Side-chain lessons from a nanobody designed against a HIT family protein

A phenylalanine at the end of a helix marks this site on a HIT family protein from Bdellovibrionota. With a neighbouring valine, and a leucine and an isoleucine from another helix, it forms a hydrophobic patch bordered by polar and charged residues. All structures here were modelled, and every outcome was predicted from those models rather than measured.

Target sequence: MNCPLCERSKNTAEGKYPFLIHEFKNSYLYLGEHQYYQGYCVLVTKDHYREMTDVPSPKREELFQEMMRAHEVIQKVFQPKKMNMCSLGNVVDHVHWHFFPRYESDPNFKNPPWLQMQHFDSAKVSPEKRDELIEILKNAFSSK

Starting nanobody: EVQLVESGGGLVQAGGSLRLSCVASGIGANLPGMAWYRQPPGNERDWVATIIFELIRYADSVKGRFTVSRDNAKNTLYLQMNSLEPEDTATYYCWDYKHPIWGQGTLVTVSS

Predicted complex (target, then binder):
Amino acid sequence: MNCPLCERSKNTAEGKYPFLIHEFKNSYLYLGEHQYYQGYCVLVTKDHYREMTDVPSPKREELFQEMMRAHEVIQKVFQPKKMNMCSLGNVVDHVHWHFFPRYESDPNFKNPPWLQMQHFDSAKVSPEKRDELIEILKNAFSSK
Amino acid sequence: EVQLVESGGGLVQAGGSLRLSCVASGIGANLPGMAWYRQPPGNERDWVATIIFELIRYADSVKGRFTVSRDNAKNTLYLQMNSLEPEDTATYYCWDYKHPIWGQGTLVTVSS
């Protein structure tokens, strides 16, 4: 399998990818490797599906609930003005969702987050900040 | 064991100011990821403010009037409350995201 997200899921199961926040039944929630928008997270289906409509029931409905729970937890922790949730997949066609917390202080608040992607590499999270944010989010999953 | 102790509450007239403190003690205290909540009489706890690293967030009802800050040398989180309104009457609590525990709270009463 040449899918980078399938490879990530394998590494996650082996404890080799240090960005895992929470394991759902059908997906993994990761802290995003860049934190230009603080709280950026990615939810990835454990199995490879090209489209959400390829997911059979009841897994499709379970994934929807997992996505909604991730949205709720990220929002509760970071208190954004707006969440931007994107499911694209033009480069990697394994179903996944991006969660970008957006803040009114963002210089580009009214624009989609991708218009600032040239800044993402310079906002890679340090291992120390990564581990702190992950612990914060893990505890938020446990508190309700 | 992490403990959180809030102080600085009291009775104040509308338009007044108070500064609340939250002293964190014990193994594992984490001031970079902290929040203020308040519980109005007879109501549930409401979120007031959050500080996580450089991110600072305020509830809409307190924006422009309240300021959160911290002093890591003293393990202390502060809430400066200006232009107080009767609706700000509540018991104020600090909260540690890494050790989700509550302190005893400090009562703020704003008289009209």

Numbering is sequential along each chain and follows no antibody scheme. In the starting model, the binder's CDR2 set I52 and L55 against target F78, and F53 against target K129, E132 and L133. Binder E54 paired with target K129, and binder R57 with target E104. In CDR3, Y97 and K98 lay along the target helix from E132 to N139. Each step was compared with the reference, the best design so far, which at first was this one.

1. E54→Y/Y97→S was predicted to bind far worse. In the reference, binder E54 made a salt bridge with target K129, and binder Y97 rested on target I136. The variant could not be placed reliably, so its contacts were unknown. Losing a charge pair and a large ring together was a plausible cause.

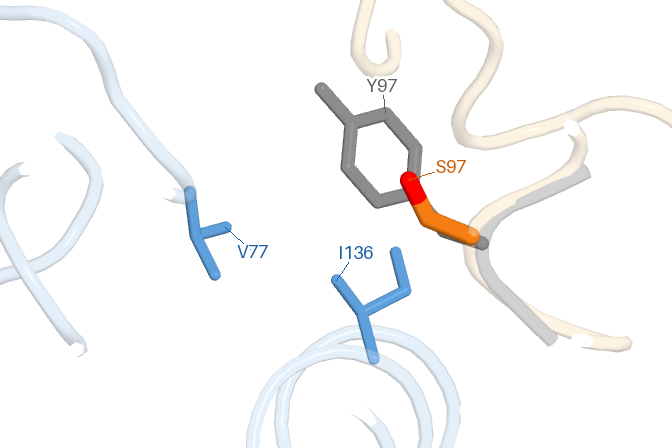
Binder Y97→S near target V77 and I136, with the old side chain gray, the new one orange and target residues blue. Each close-up shows one of several predicted models, with close polar atoms joined by dashes; some don't hold up in repeat predictions, and the text doesn't count them.

2. With G33→L/E54→R/L55→P, computed binding went down. Binder L33 reached target E132, but R54 gave up the salt bridge to target K129, and P55 lost the leucine's contacts with target F78 and Y103. Binder R57 also let go of target Q79 and E104, hydrogen-bonding to Q38 instead. Proline restricts the backbone and may have disturbed this stretch of CDR2.

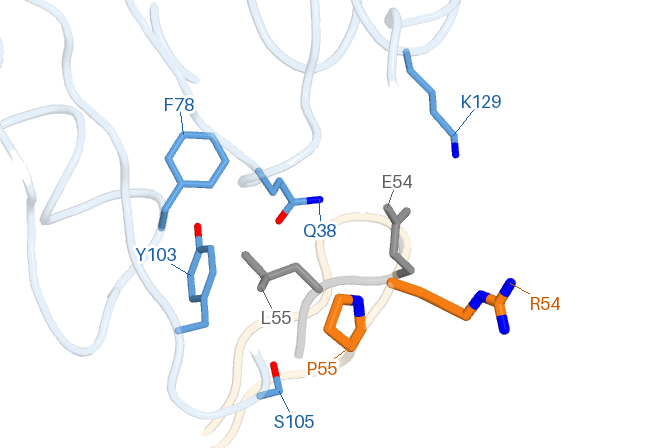
Binder L55→P/E54→R with target Q38, F78, Y103, S105 and K129.

3. G33→N/L55→I left computed binding about the same. Binder N33 added a hydrogen bond to target E132 and contact with I136, while binder I55 kept target Y103 and traded F78 for Q38. Elsewhere, binder K98 lost its salt bridge to target E135. Gains and losses may have cancelled, and neither substitution was kept.

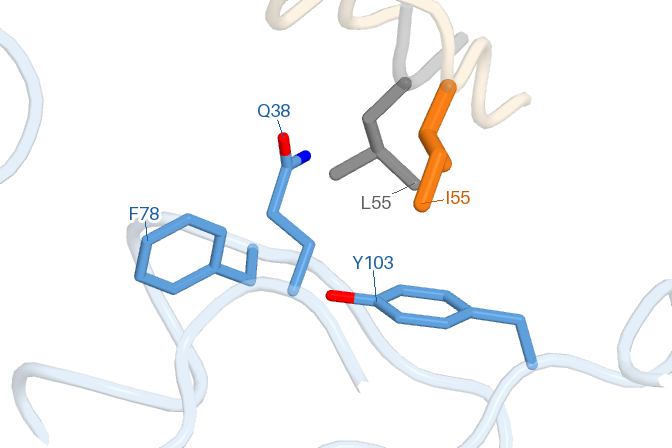
Binder L55→I among target Q38, F78 and Y103.

4. Computed binding fell sharply with E54→S/R57→Q/Y97→H. The substitutions removed the binder charges that had paired with target K129 and E104, and put a smaller ring at the position facing target I136. No dependable model of the complex emerged, so contacts could not show which change mattered.

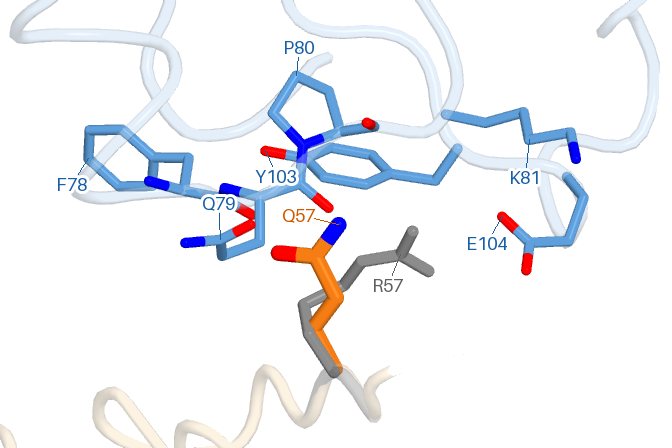
Binder R57→Q, with the variant laid onto the reference pose, near target Q79, Y103 and E104.

5. R57→K/Y97→L was predicted to bind much worse. Binder K57 still lay against target Q79 and Y103, but lacked arginine's hydrogen bond to the Q79 backbone and its salt bridge to E104. Binder L97 still touched target I136, but lost the backbone hydrogen bond to target N139. Keeping charge or hydrophobicity did not preserve these polar contacts, which may explain the drop.

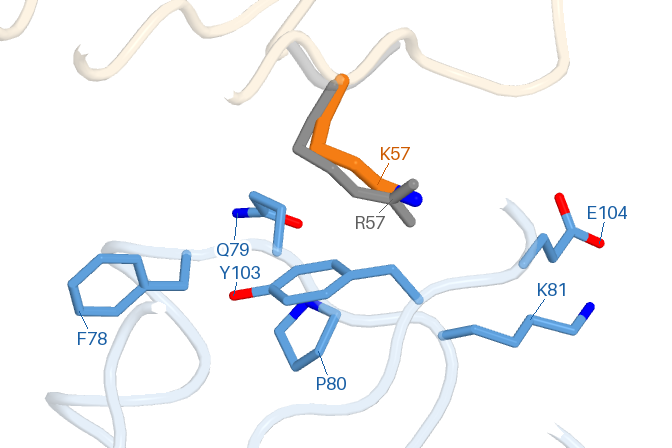
Binder R57→K beside target Q79, Y103 and E104.

6. F53→I/E54→L/L55→Q sent computed binding far down. Binder I53 no longer reached target L133, and L54 held no lasting contact. Binder Q55 hydrogen-bonded to target Q38 but left F78, and the salt bridge from binder K98 to target E132 disappeared. Thinner coverage of the hydrophobic patch and lost charge pairs probably both contributed.

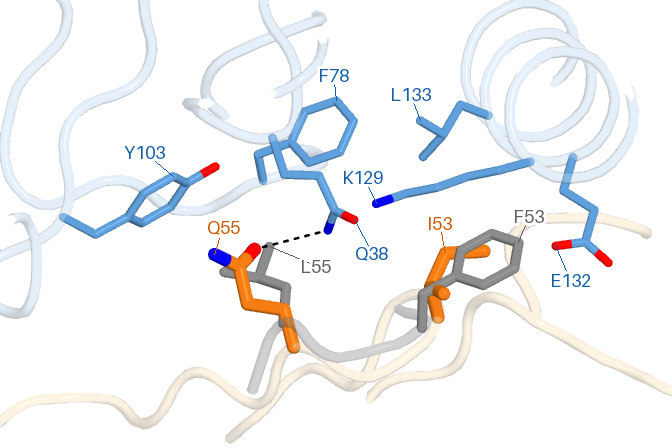
Binder F53→I/L55→Q with target Q38, F78, Y103, K129, E132 and L133.

7. For F53→Q/K98→H, the prediction was worse binding. Binder Q53 formed hydrogen bonds to target Q38, E132 and the K129 backbone, while binder H98 touched target I136 but lost the salt bridges to E132 and E135. Polar groups must shed water to pair at an interface, so the new bonds may not have repaid the loss of the phenyl ring and the charge.

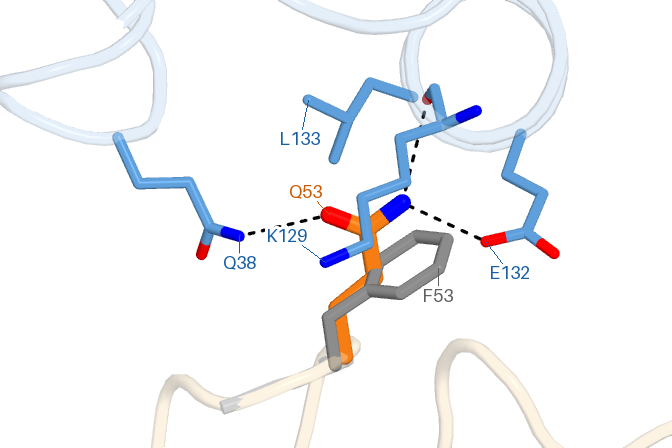
Binder F53→Q amid target Q38, K129, E132 and L133.

8. M34→T/E54→K/Y97→H lowered computed binding. Binder position 34 had no persistent target contact either way, and H97 preserved the tyrosine's contacts. The visible losses were salt bridges, from binder 54 to target K129 and from binder K98 to target E135. Reversing the charge opposite K129 was a likely cause, though it was not tested alone.

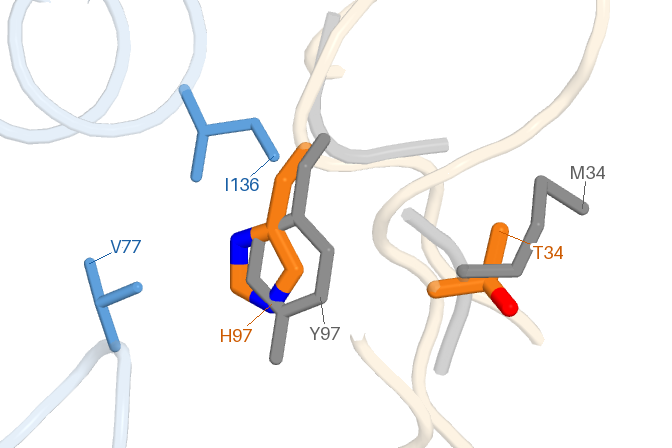
Binder Y97→H/M34→T with target V77 and I136.

9. T50→Q/R57→Q/P100→A was predicted to bind better, and became the reference. Binder T50 had only grazed target V77, whereas the longer Q50 hydrogen-bonded to its backbone and lay against target Q79. Binder Y97 also gained a bond to the V77 backbone, while losing its bond to target N139. Binder Q57 kept the hydrogen bond to the target Q79 backbone without the E104 salt bridge, and A100 only brushed the target. Bonding to the target's main chain may have driven the gain. R57→Q had also appeared in step 4, a reminder that a combined result does not judge each part.

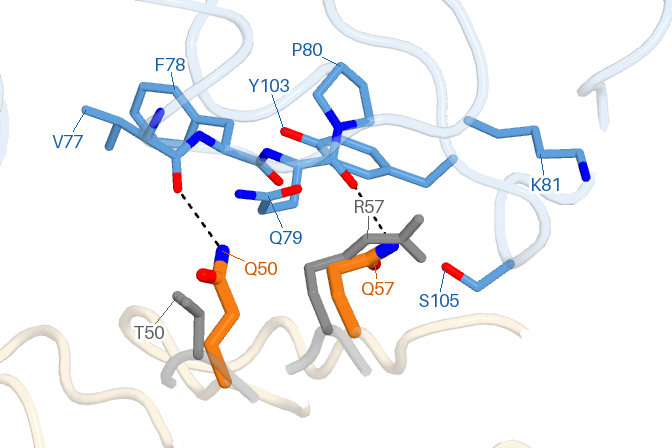
Binder R57→Q/T50→Q along target V77, F78, Q79 and Y103.

10. With Q50→I/F53→D/K98→R, computed binding dropped steeply, and no reliable binding arrangement was found. Chemistry offered possible reasons. An isoleucine side chain at binder 50 could not hydrogen-bond to the target V77 backbone, and aspartate at binder 53 would bring negative charge toward target E132. The effect of arginine, which kept the charge at binder 98, could not be separated.

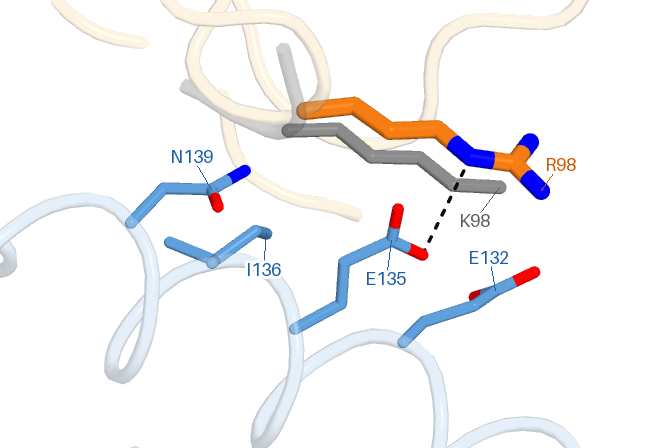
Binder K98→R facing target E132, E135, I136 and N139.

11. W95→D/Y97→S was predicted to bind far worse. Binder W95 had leaned on target K144, whereas D95 found no stable partner. Binder S97 still touched target I136 and made a backbone hydrogen bond to N139, but lost both the packing and the hydrogen bond at target V77. Serine was probably too short to span the two helices, and losing the tryptophan may have added to the cost.

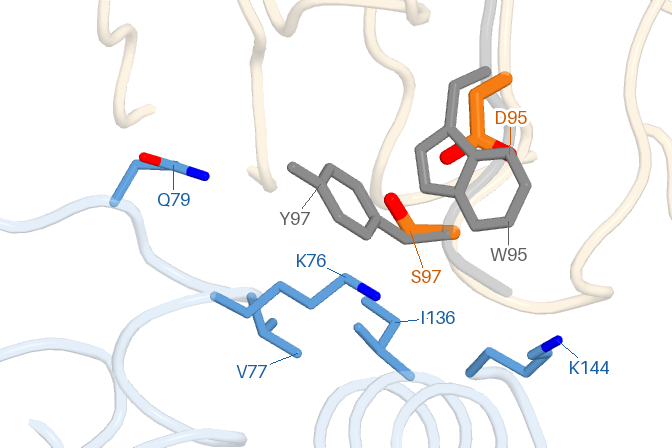
Binder Y97→S/W95→D with target K76, V77, Q79, I136 and K144.

12. P32→G/I52→N brought a large fall in computed binding. In the reference, binder P32 contacted target E132 and I136, and binder I52 covered target V77 and F78. The variant's placement was too uncertain to read contacts from. Glycine may have loosened CDR1, and a polar asparagine would be expected to suit the hydrophobic patch poorly.

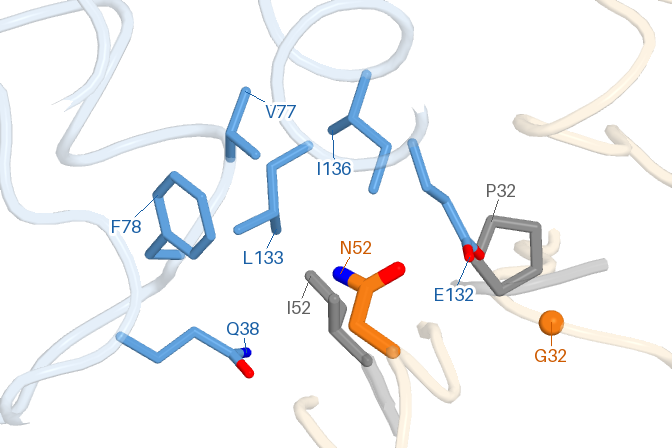
Binder I52→N/P32→G near target V77, F78, E132 and I136.

13. With P32→I/K98→Y, computed binding went up, and both substitutions joined the reference. Binder Y98 gave up the salt bridge to target E132 but lay across E132, E135 and I136, keeping the backbone hydrogen bond to N139. Binder I32 retained target E132 but not I136, and binder Y97 regained its backbone bond to target N139. A broad ring may suit this helix better than a charge, although I32 could share the credit.

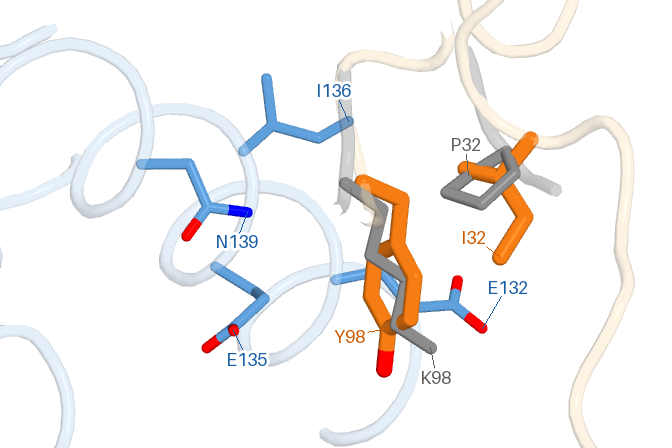
Binder K98→Y/P32→I against target E132, E135, I136 and N139.

14. I32→P/Q50→T/A100→V was predicted to bind worse. Binder P32 recovered contact with target I136, and V100 touched target N139 as alanine had. Binder T50, however, lost the glutamine's hydrogen bonds to the backbone of target V77 and F78, and binder Y97 lost its bond to V77 too. This mirrored step 9 and supported a role for Q50 without isolating it.

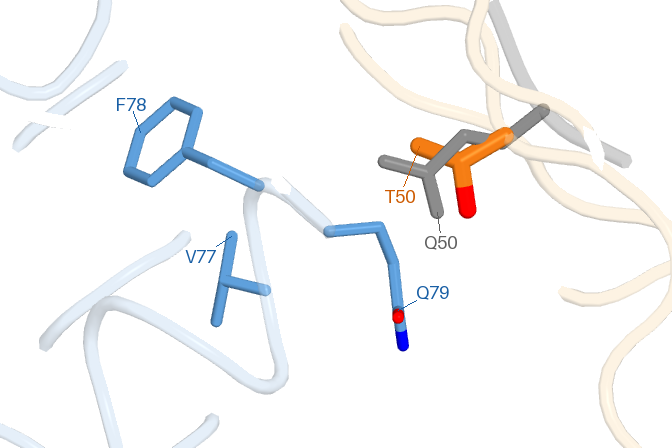
Binder Q50→T beside target V77, F78 and Q79.

15. After I52→V/F53→Q, computed binding was far lower. Binder I52 had covered target V77 and F78, and binder F53 had rested on target K129, E132 and L133. The variant gave no trustworthy complex. Both substitutions removed nonpolar surface, which may have left too little to anchor CDR2.

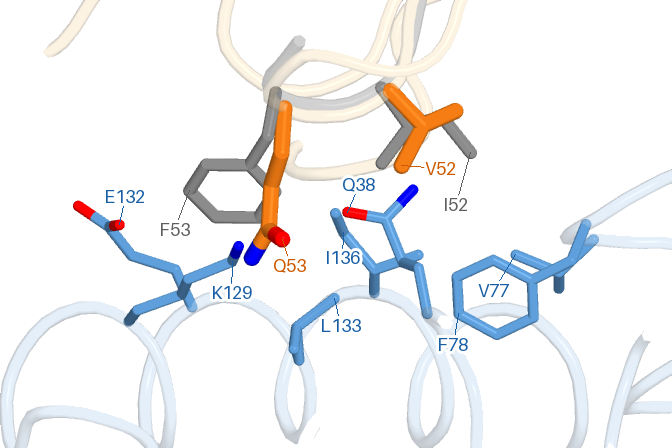
Binder I52→V/F53→Q, with the variant laid onto the reference pose, near target V77, F78, K129, E132 and L133.

The best design overall came from step 13. It carried P32→I/T50→Q/R57→Q/K98→Y/P100→A, had a confidently modelled interface, and was predicted to bind far better than the start.

Final nanobody: EVQLVESGGGLVQAGGSLRLSCVASGIGANLIGMAWYRQPPGNERDWVAQIIFELIQYADSVKGRFTVSRDNAKNTLYLQMNSLEPEDTATYYCWDYYHAIWGQGTLVTVSS

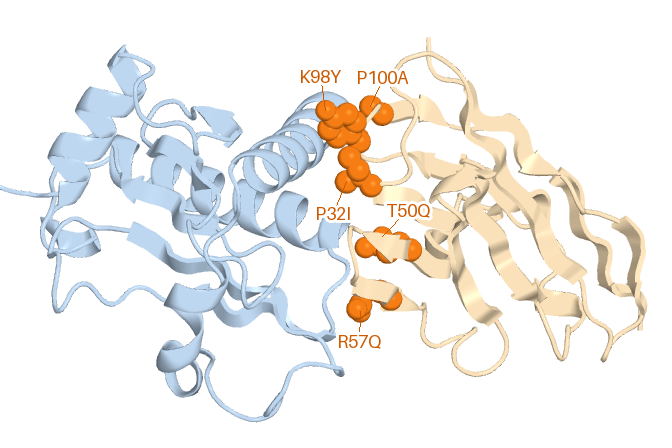
The whole final complex, with the target pale blue, the binder pale orange and side chains that differ from the start as orange spheres.

For this target, the predictions favored a hydrophobic centre in CDR2, with binder I52 on target V77 and F78, and binder F53 on target K129, E132 and L133. Beside it, they favored long hydrogen-bonding side chains, glutamine at binder 50 and 57, reaching the target backbone from V77 to Q79. In CDR3 they favored tyrosines, with Y97 spanning target V77 and I136, Y98 covering target E132, E135 and I136, and both backbones bonding to target N139. Around the edge, binder I32, W47, L55 and A100 supplied packing, and binder K63 paired with target E104.

The predictions disfavored designs with smaller or more polar residues at binder 52, 53 or 97, proline at 55, or loss of the glutamine at 50. Every variant that replaced binder E54 also fared worse, although its salt bridge was not among the final contacts. Because substitutions always came in groups, each of these preferences remained an inference.